A histidine on a helical face of the target, an RNA-binding protein from Bacteroidota, sat among lysines and hydrophobic side chains, offering both a ring to pack against and nitrogens for hydrogen bonding. The starting design was a helical minibinder of 93 residues. Every structure and binding effect described here came from computation, and none was measured.

Target: MKHDRTQSLREAIGKYLKEEKLERKLNEHKLIGMWQELMGPTIASRTAQMFIKKKTLYVNMNSAPLKQELNMSKAKVLKLIHKKVGVDIIDDVKFL

Starting binder: SVSPDELAKIMDQILTPIENGEVKDDPPPKKLKNAVRQLYQALRQLGQNFKAKQVEQAFKDYQAEKDEEERKEILIERILIIGLYVLLKLINQ

Each variant was built on the current lead, meaning the best design up to that point, and compared with it. All mutations were in the binder.

Met11→Leu changed a helix 1 residue that rested against the target's Leu9. Computed binding fell sharply, and no reliable complex was predicted. Leucine is also hydrophobic, but it is shorter and branched, so the fit may have depended on methionine's reach and flexibility.

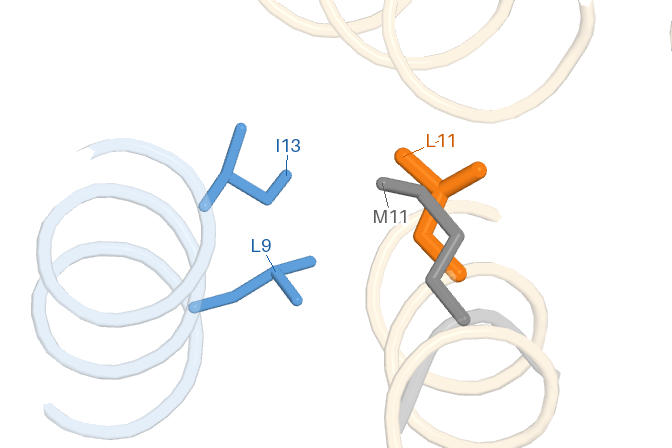
Met11→Leu near the target's Leu9 and Ile13, with the old side chain gray, the new one orange and target residues blue. These views use one predicted model apiece and draw its polar contacts as dashes; the discussion ignores those that don't recur across predictions.

Asp5→Trp, also in helix 1, replaced the salt-bridge partner of the target's Arg5. It scored below the lead, with no dependable placement on the target. Tryptophan can stack on arginine, but here that probably could not make up for the lost negative charge.

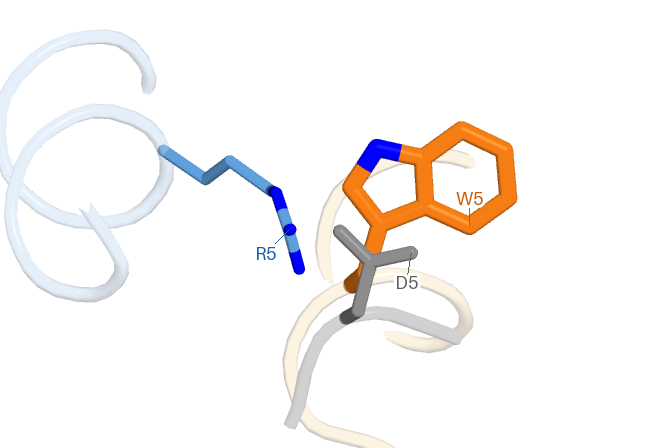
Asp5→Trp beside the target's Arg5.

Near the end of helix 4, Ile91 lay against the target's Thr6, and the next variant was Ile91→Met. Computed binding was essentially unchanged. Methionine only grazed Thr6, suggesting that this peripheral contact contributed little.

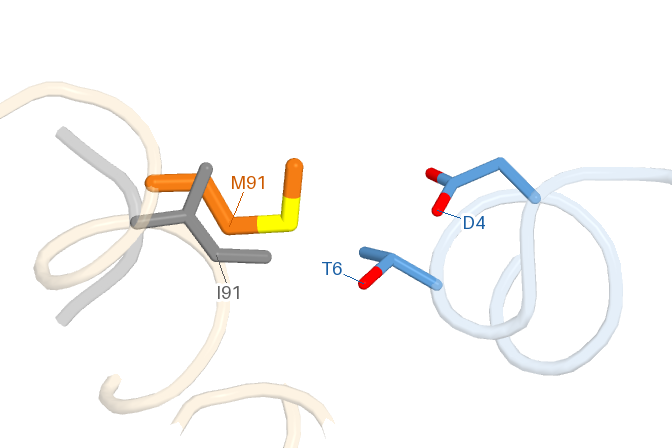
Ile91→Met with the target's Asp4 and Thr6.

Glu77→Met and Leu87→Gln came together in helix 4. Glu77 had formed salt bridges with the target's Lys21 and Lys25 and touched Leu17, while Leu87 had contacted Thr6. The pair scored far below the lead and gave no trustworthy bound structure. Removing an acid from beside those lysines was a plausible cause, though this variant could not separate the two mutations.

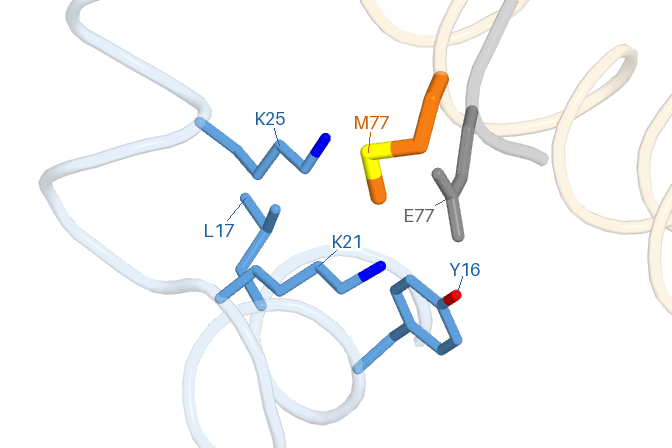
Glu77→Met among the target's Tyr16, Leu17, Lys21 and Lys25.

Tyr85→Ser took a helix 4 ring away from the target's Leu26 and Lys30. The variant scored about level with the lead, which stayed in place. Serine kept only a faint contact with Leu26, so the ring's packing appeared dispensable in this background.

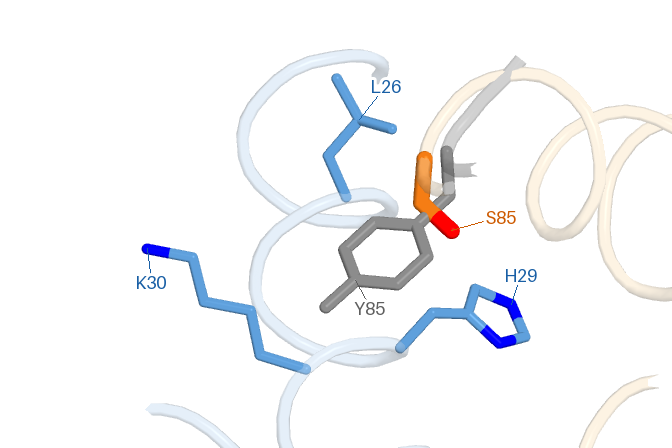
Tyr85→Ser facing the target's Leu26, His29 and Lys30.

Another variant combined Glu19→Phe with Gln54→Gly. Glu19 had only brushed the target's Ala12 and Tyr16, whereas Gln54, in helix 3, had hydrogen-bonded to the backbone of the target's Met50. Computed binding went down, and the binder's position became uncertain. Glycine cannot make that side-chain bond and tends to loosen helices, but the new phenylalanine could also have been responsible.

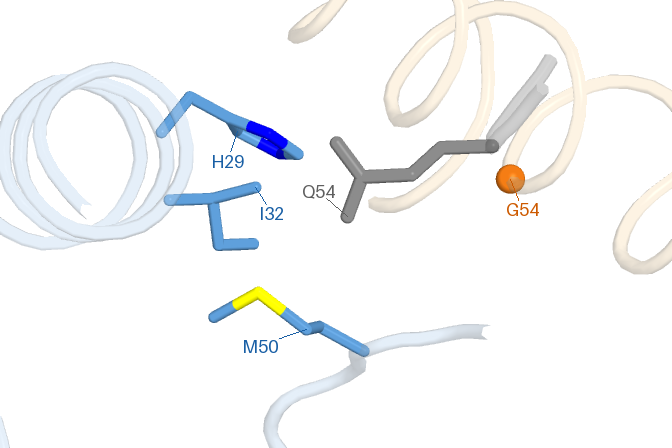
Gln54→Gly near the target's His29, Ile32 and Met50.

Leu84→Trp and Tyr85→Leu altered neighbours in helix 4. Leu84 had nestled among the target's Arg10, Ile13 and Leu26, and Tyr85 had covered Leu26 and Lys30. Computed binding dropped steeply, leaving no credible docked arrangement. Since position 85 had tolerated serine, crowding by the tryptophan seemed the likelier explanation, although it was never tested alone.

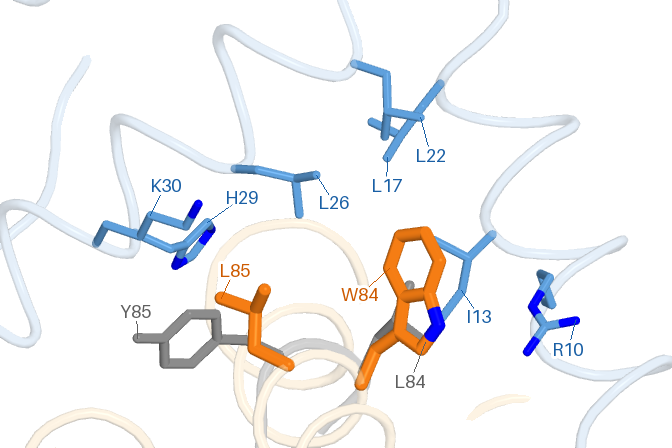
Leu84→Trp and Tyr85→Leu with target residues including Arg10, Ile13, Leu26 and Lys30.

In helix 3, Lys51→Leu replaced a side chain that hydrogen-bonded to the backbone of the target's His29. Computed binding went up greatly, and this variant became the current lead. Leucine settled against the target's Ile32 and Gly33, and the binder's Lys53 gained hydrogen bonds to the target backbone at Ser45 and Thr47. A glycine leaves an exposed patch on a helix, and covering it and the adjacent isoleucine with a nonpolar group probably suited the site better than a charged amine did.

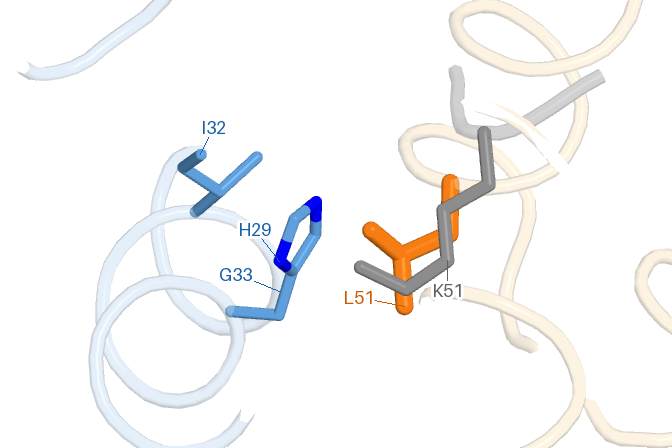
Lys51→Leu against the target's His29, Ile32 and Gly33.

Ala8→Tyr in helix 1 was then paired with Ile82→Gly in helix 4. Ala8 had touched the target's Arg5, and Ile82 had leaned on His29. This variant scored above the lead and replaced it, carrying both mutations forward alongside Leu51.

Tyr8 spanned the target's Arg5 and Leu9. Gly82 hardly reached His29, but that histidine now packed with the binder's Leu51 and hydrogen-bonded to Gln54 and the backbone of Glu77. Meanwhile, the binder's Lys9 and Asp12 lost hold of Arg5, and Phe50 left the target's Ile32. The tyrosine may have added useful surface while the glycine made room for the histidine, but neither could be credited alone.

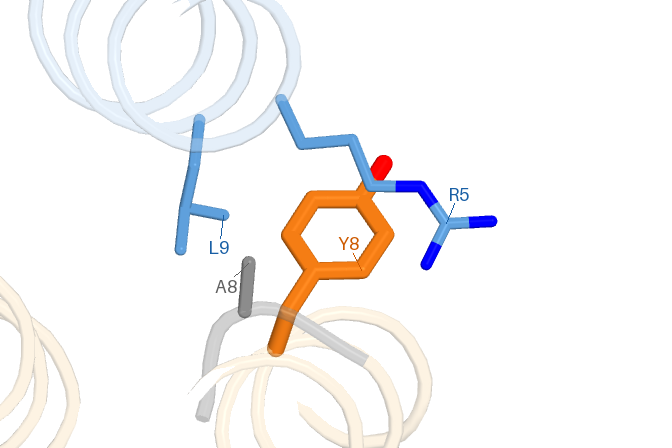
Ala8→Tyr beside the target's Arg5 and Leu9.

Lys72→Pro changed a helix 4 residue that lay along the target's Tyr16. Computed binding went down heavily. Proline made no lasting contact with the target, although the binder's Lys53 picked up a hydrogen bond to the backbone of Thr47. Proline lacks both lysine's long chain for covering the ring and the amide hydrogen a helix uses, so packing and helix geometry may both have suffered.

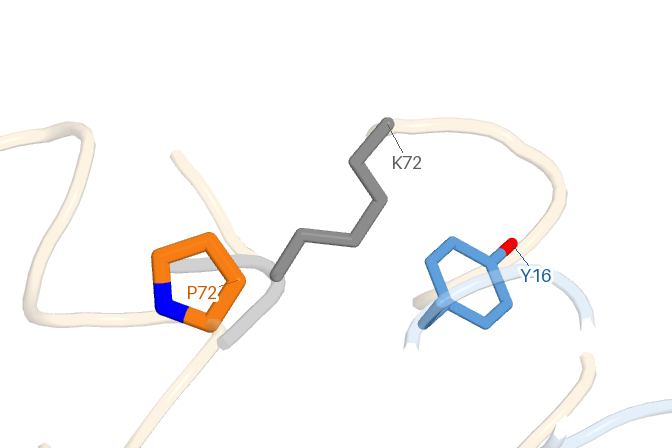
Lys72→Pro next to the target's Tyr16.

Leu80→Ala shortened a helix 4 side chain in contact with the target's Ile13. The result scored below the lead. Alanine still reached Ile13 and the binder's Leu84 gained contact with Leu9, but the bond from the Glu77 backbone to His29 disappeared. Leucine's bulk may have helped seat the helix.

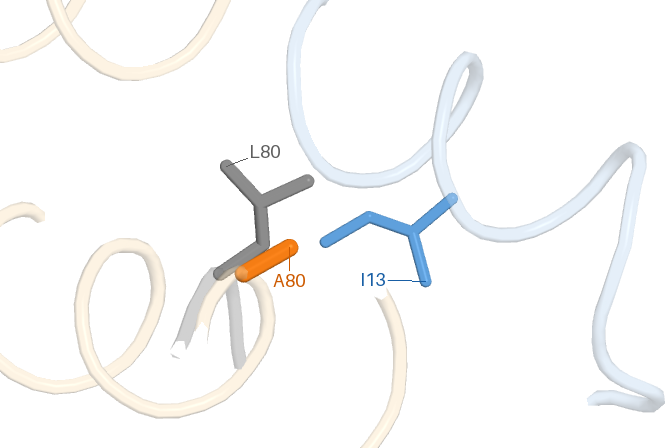
Leu80→Ala opposite the target's Ile13.

Glu77→Tyr was combined with Tyr85→Ala. In the current lead, Glu77 paired with the target's Lys21 and Lys25 and bonded through its backbone to His29, while Tyr85 lay over His29 and Lys30. The loss in computed binding was large. Tyr77 touched Leu17 and both lysines and hydrogen-bonded to Lys21, but the salt bridges and the His29 bond were gone. Ala85 kept only His29, and the binder's Ile81 lost Ile13. Neutral contacts seemed a poor substitute for charge pairing, though the alanine may have contributed.

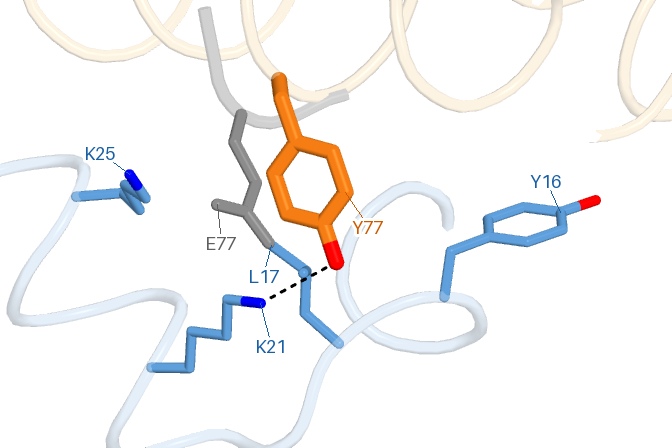
Glu77→Tyr with the target's Tyr16, Leu17, Lys21 and Lys25.

Phe50→Trp came with Glu77→Ala, which again replaced the lysines' acidic partner. Phe50, in helix 3, had fitted against the target's Trp35, Ala44, Thr47 and Met50. This variant scored far below the lead. Trp50 retained those contacts except Met50, Ala77 kept the backbone bond to His29 without the salt bridges, and the binder's Leu80 left Ile13. Every replacement of Glu77 had now accompanied a large predicted loss, which pointed to its charge, although each had come with a second mutation.

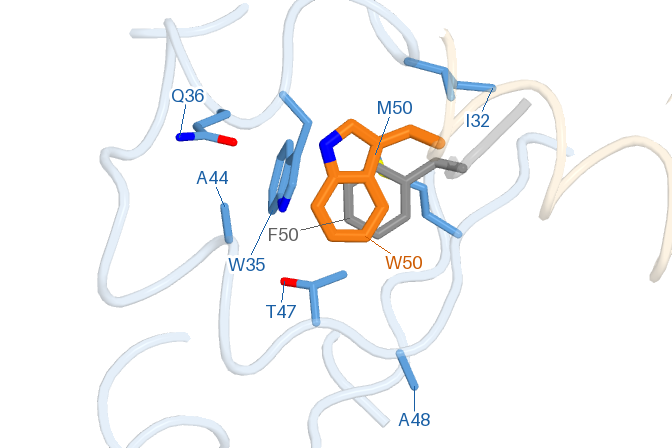
Phe50→Trp among target residues including Trp35, Ala44, Thr47 and Met50.

Gln54→Met and Ile81→Phe were made together. Gln54 had hydrogen-bonded to the target's His29, and Ile81 had sat at the heart of the interface, touching Ile13, Leu17, Leu22, Lys25, Leu26 and His29. Computed binding declined sharply. Met54 traded the hydrogen bond for packing on the target's Ile32, Gln49 and Met50, while Phe81 lost Ile13 and Leu17. The binder's Leu51, Leu84 and Leu88 also shed contacts, though Phe50 and Lys53 gained some. The larger ring may have shifted helix 4, or the missing polar bond may have mattered more.

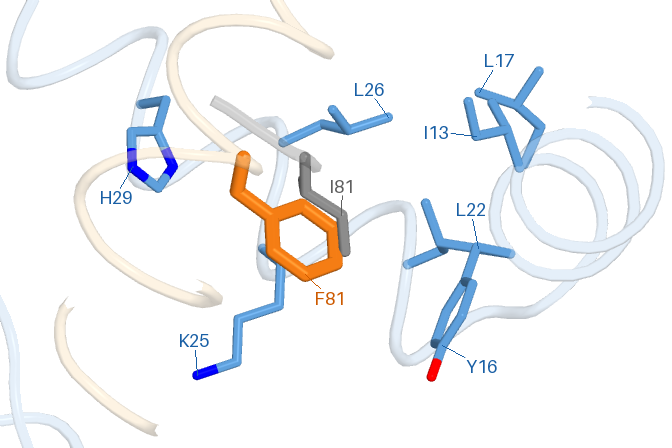
Ile81→Phe surrounded by target residues including Ile13, Leu17, Leu22, Leu26 and His29.

Ile81→Gln and Tyr85→Pro changed that same central isoleucine and the ring lying on the target's His29 and Lys30. The variant scored far below the lead, and no convincing complex emerged. A polar amide among hydrophobic residues and a proline within a helix were each plausible causes.

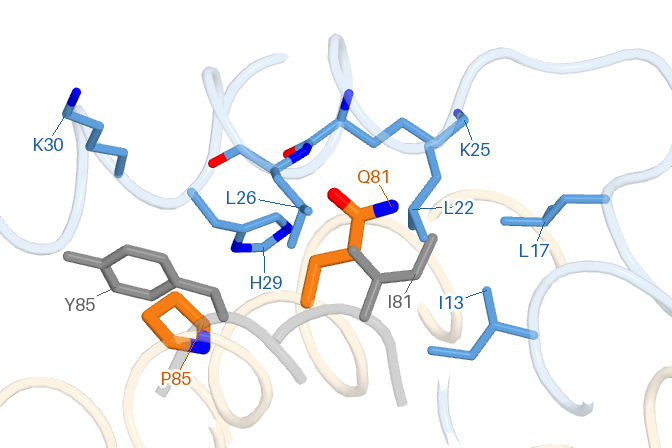
Ile81→Gln and Tyr85→Pro with target residues including Ile13, Leu22, Leu26, His29 and Lys30.

Gly82→Gln added a side chain where the binder only skimmed the target's His29. Computed binding went down by a wide margin. Glutamine did pack against the histidine, but His29 lost its links to the binder's Leu51, Gln54 and Glu77 backbone. New contacts from Phe50 to the target's Ile32 and from Lys53 to Thr47 evidently did not compensate. The side chain probably occupied space that the histidine needed to reach its partners.

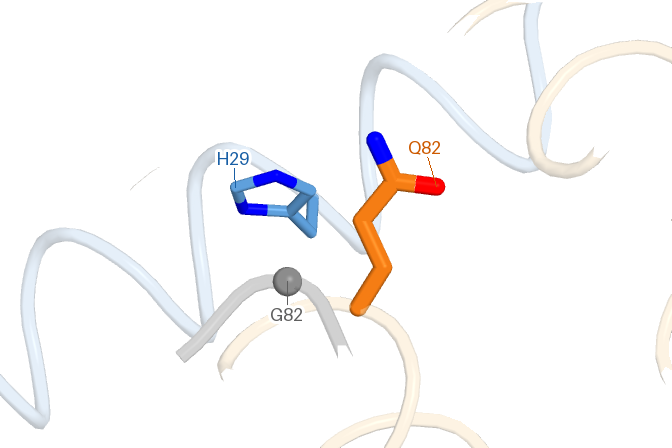
Gly82→Gln beside the target's His29.

Gly82→Tyr placed an aromatic ring at the same lightly touching position by the target's His29. It scored far below the lead, with no reliable binding arrangement. Together with the glutamine result and the different His29 contacts seen with the original isoleucine, this suggested that bulk here interfered with the histidine's network.

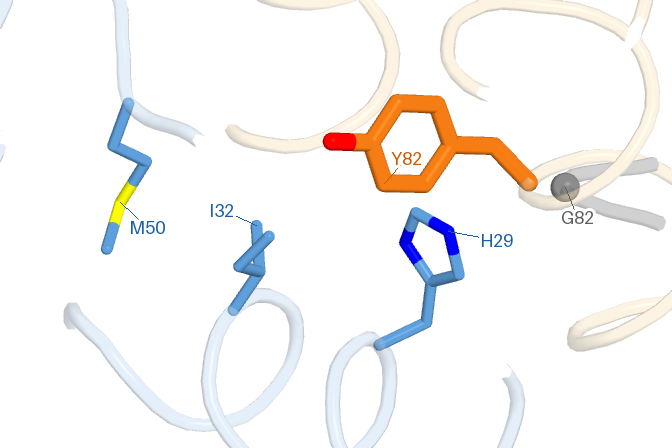
Gly82→Tyr near the target's His29, Ile32 and Met50.

Leu87→Thr put a smaller, polar residue where helix 4 met the target's Thr6. Computed binding held about steady, and the mutation was not kept. Threonine made no persistent target contact. The binder's Leu84 lost Arg10 and Ile13 and Leu88 lost Thr6, while Asp12 regained its salt bridge to Arg5. This end of the interface appeared able to rearrange at little cost.

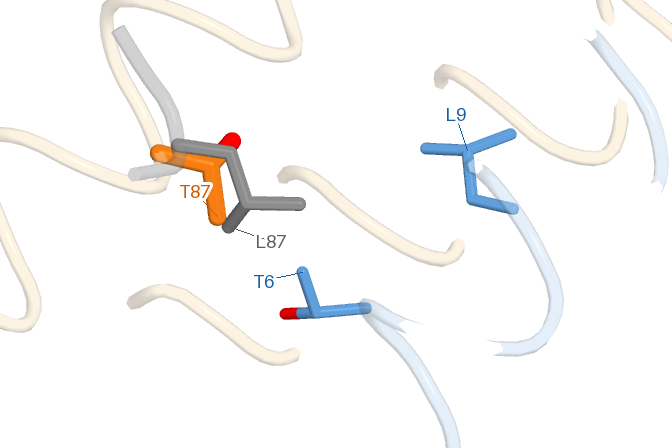
Leu87→Thr near the target's Thr6 and Leu9.

The best design overall carried Ala8→Tyr, Lys51→Leu and Ile82→Gly. Its computed binding was far above that of the starting design, and its interface was predicted with confidence.

Final binder: SVSPDELYKIMDQILTPIENGEVKDDPPPKKLKNAVRQLYQALRQLGQNFLAKQVEQAFKDYQAEKDEEERKEILIERILIGGLYVLLKLINQ

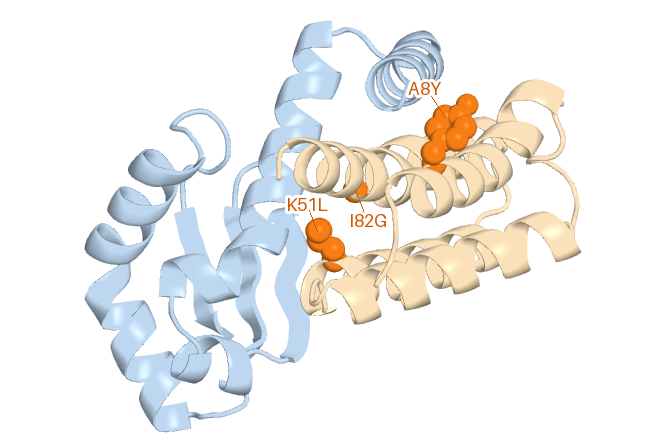
The final complex, with the target pale blue, the binder pale orange and side chains that differ from the start as orange spheres.

For this target, the predictions favored a binder that covered the hydrophobic patches and left room around His29. The clearest gain came from leucine at binder position 51, over the target's Ile32 and Gly33. Glycine at 82 went with hydrogen bonds from Gln54 and the Glu77 backbone to the histidine. Along the target's Ile13 to Leu26 surface, the favored binder residues were the aliphatic Leu80, Ile81 and Leu84, with Lys72 on the target's Tyr16 and an acid at 77 facing Lys21 and Lys25. Phe50 covered the patch around the target's Trp35. In helix 1, the preferred set was Asp5 for the target's Arg5, flexible Met11 for Leu9, and Tyr8 across both. The evidence for positions 8, 50, 54, 77, 81 and 84 came only from paired mutations and was less certain.

Binder positions 85, 87 and 91 each tolerated a substitution that reduced contact. The predictions argued against bulk at 82, larger rings at 50, 81 or 84, a polar residue at 81, prolines in helix 4, and removing the acids at 5 and 77.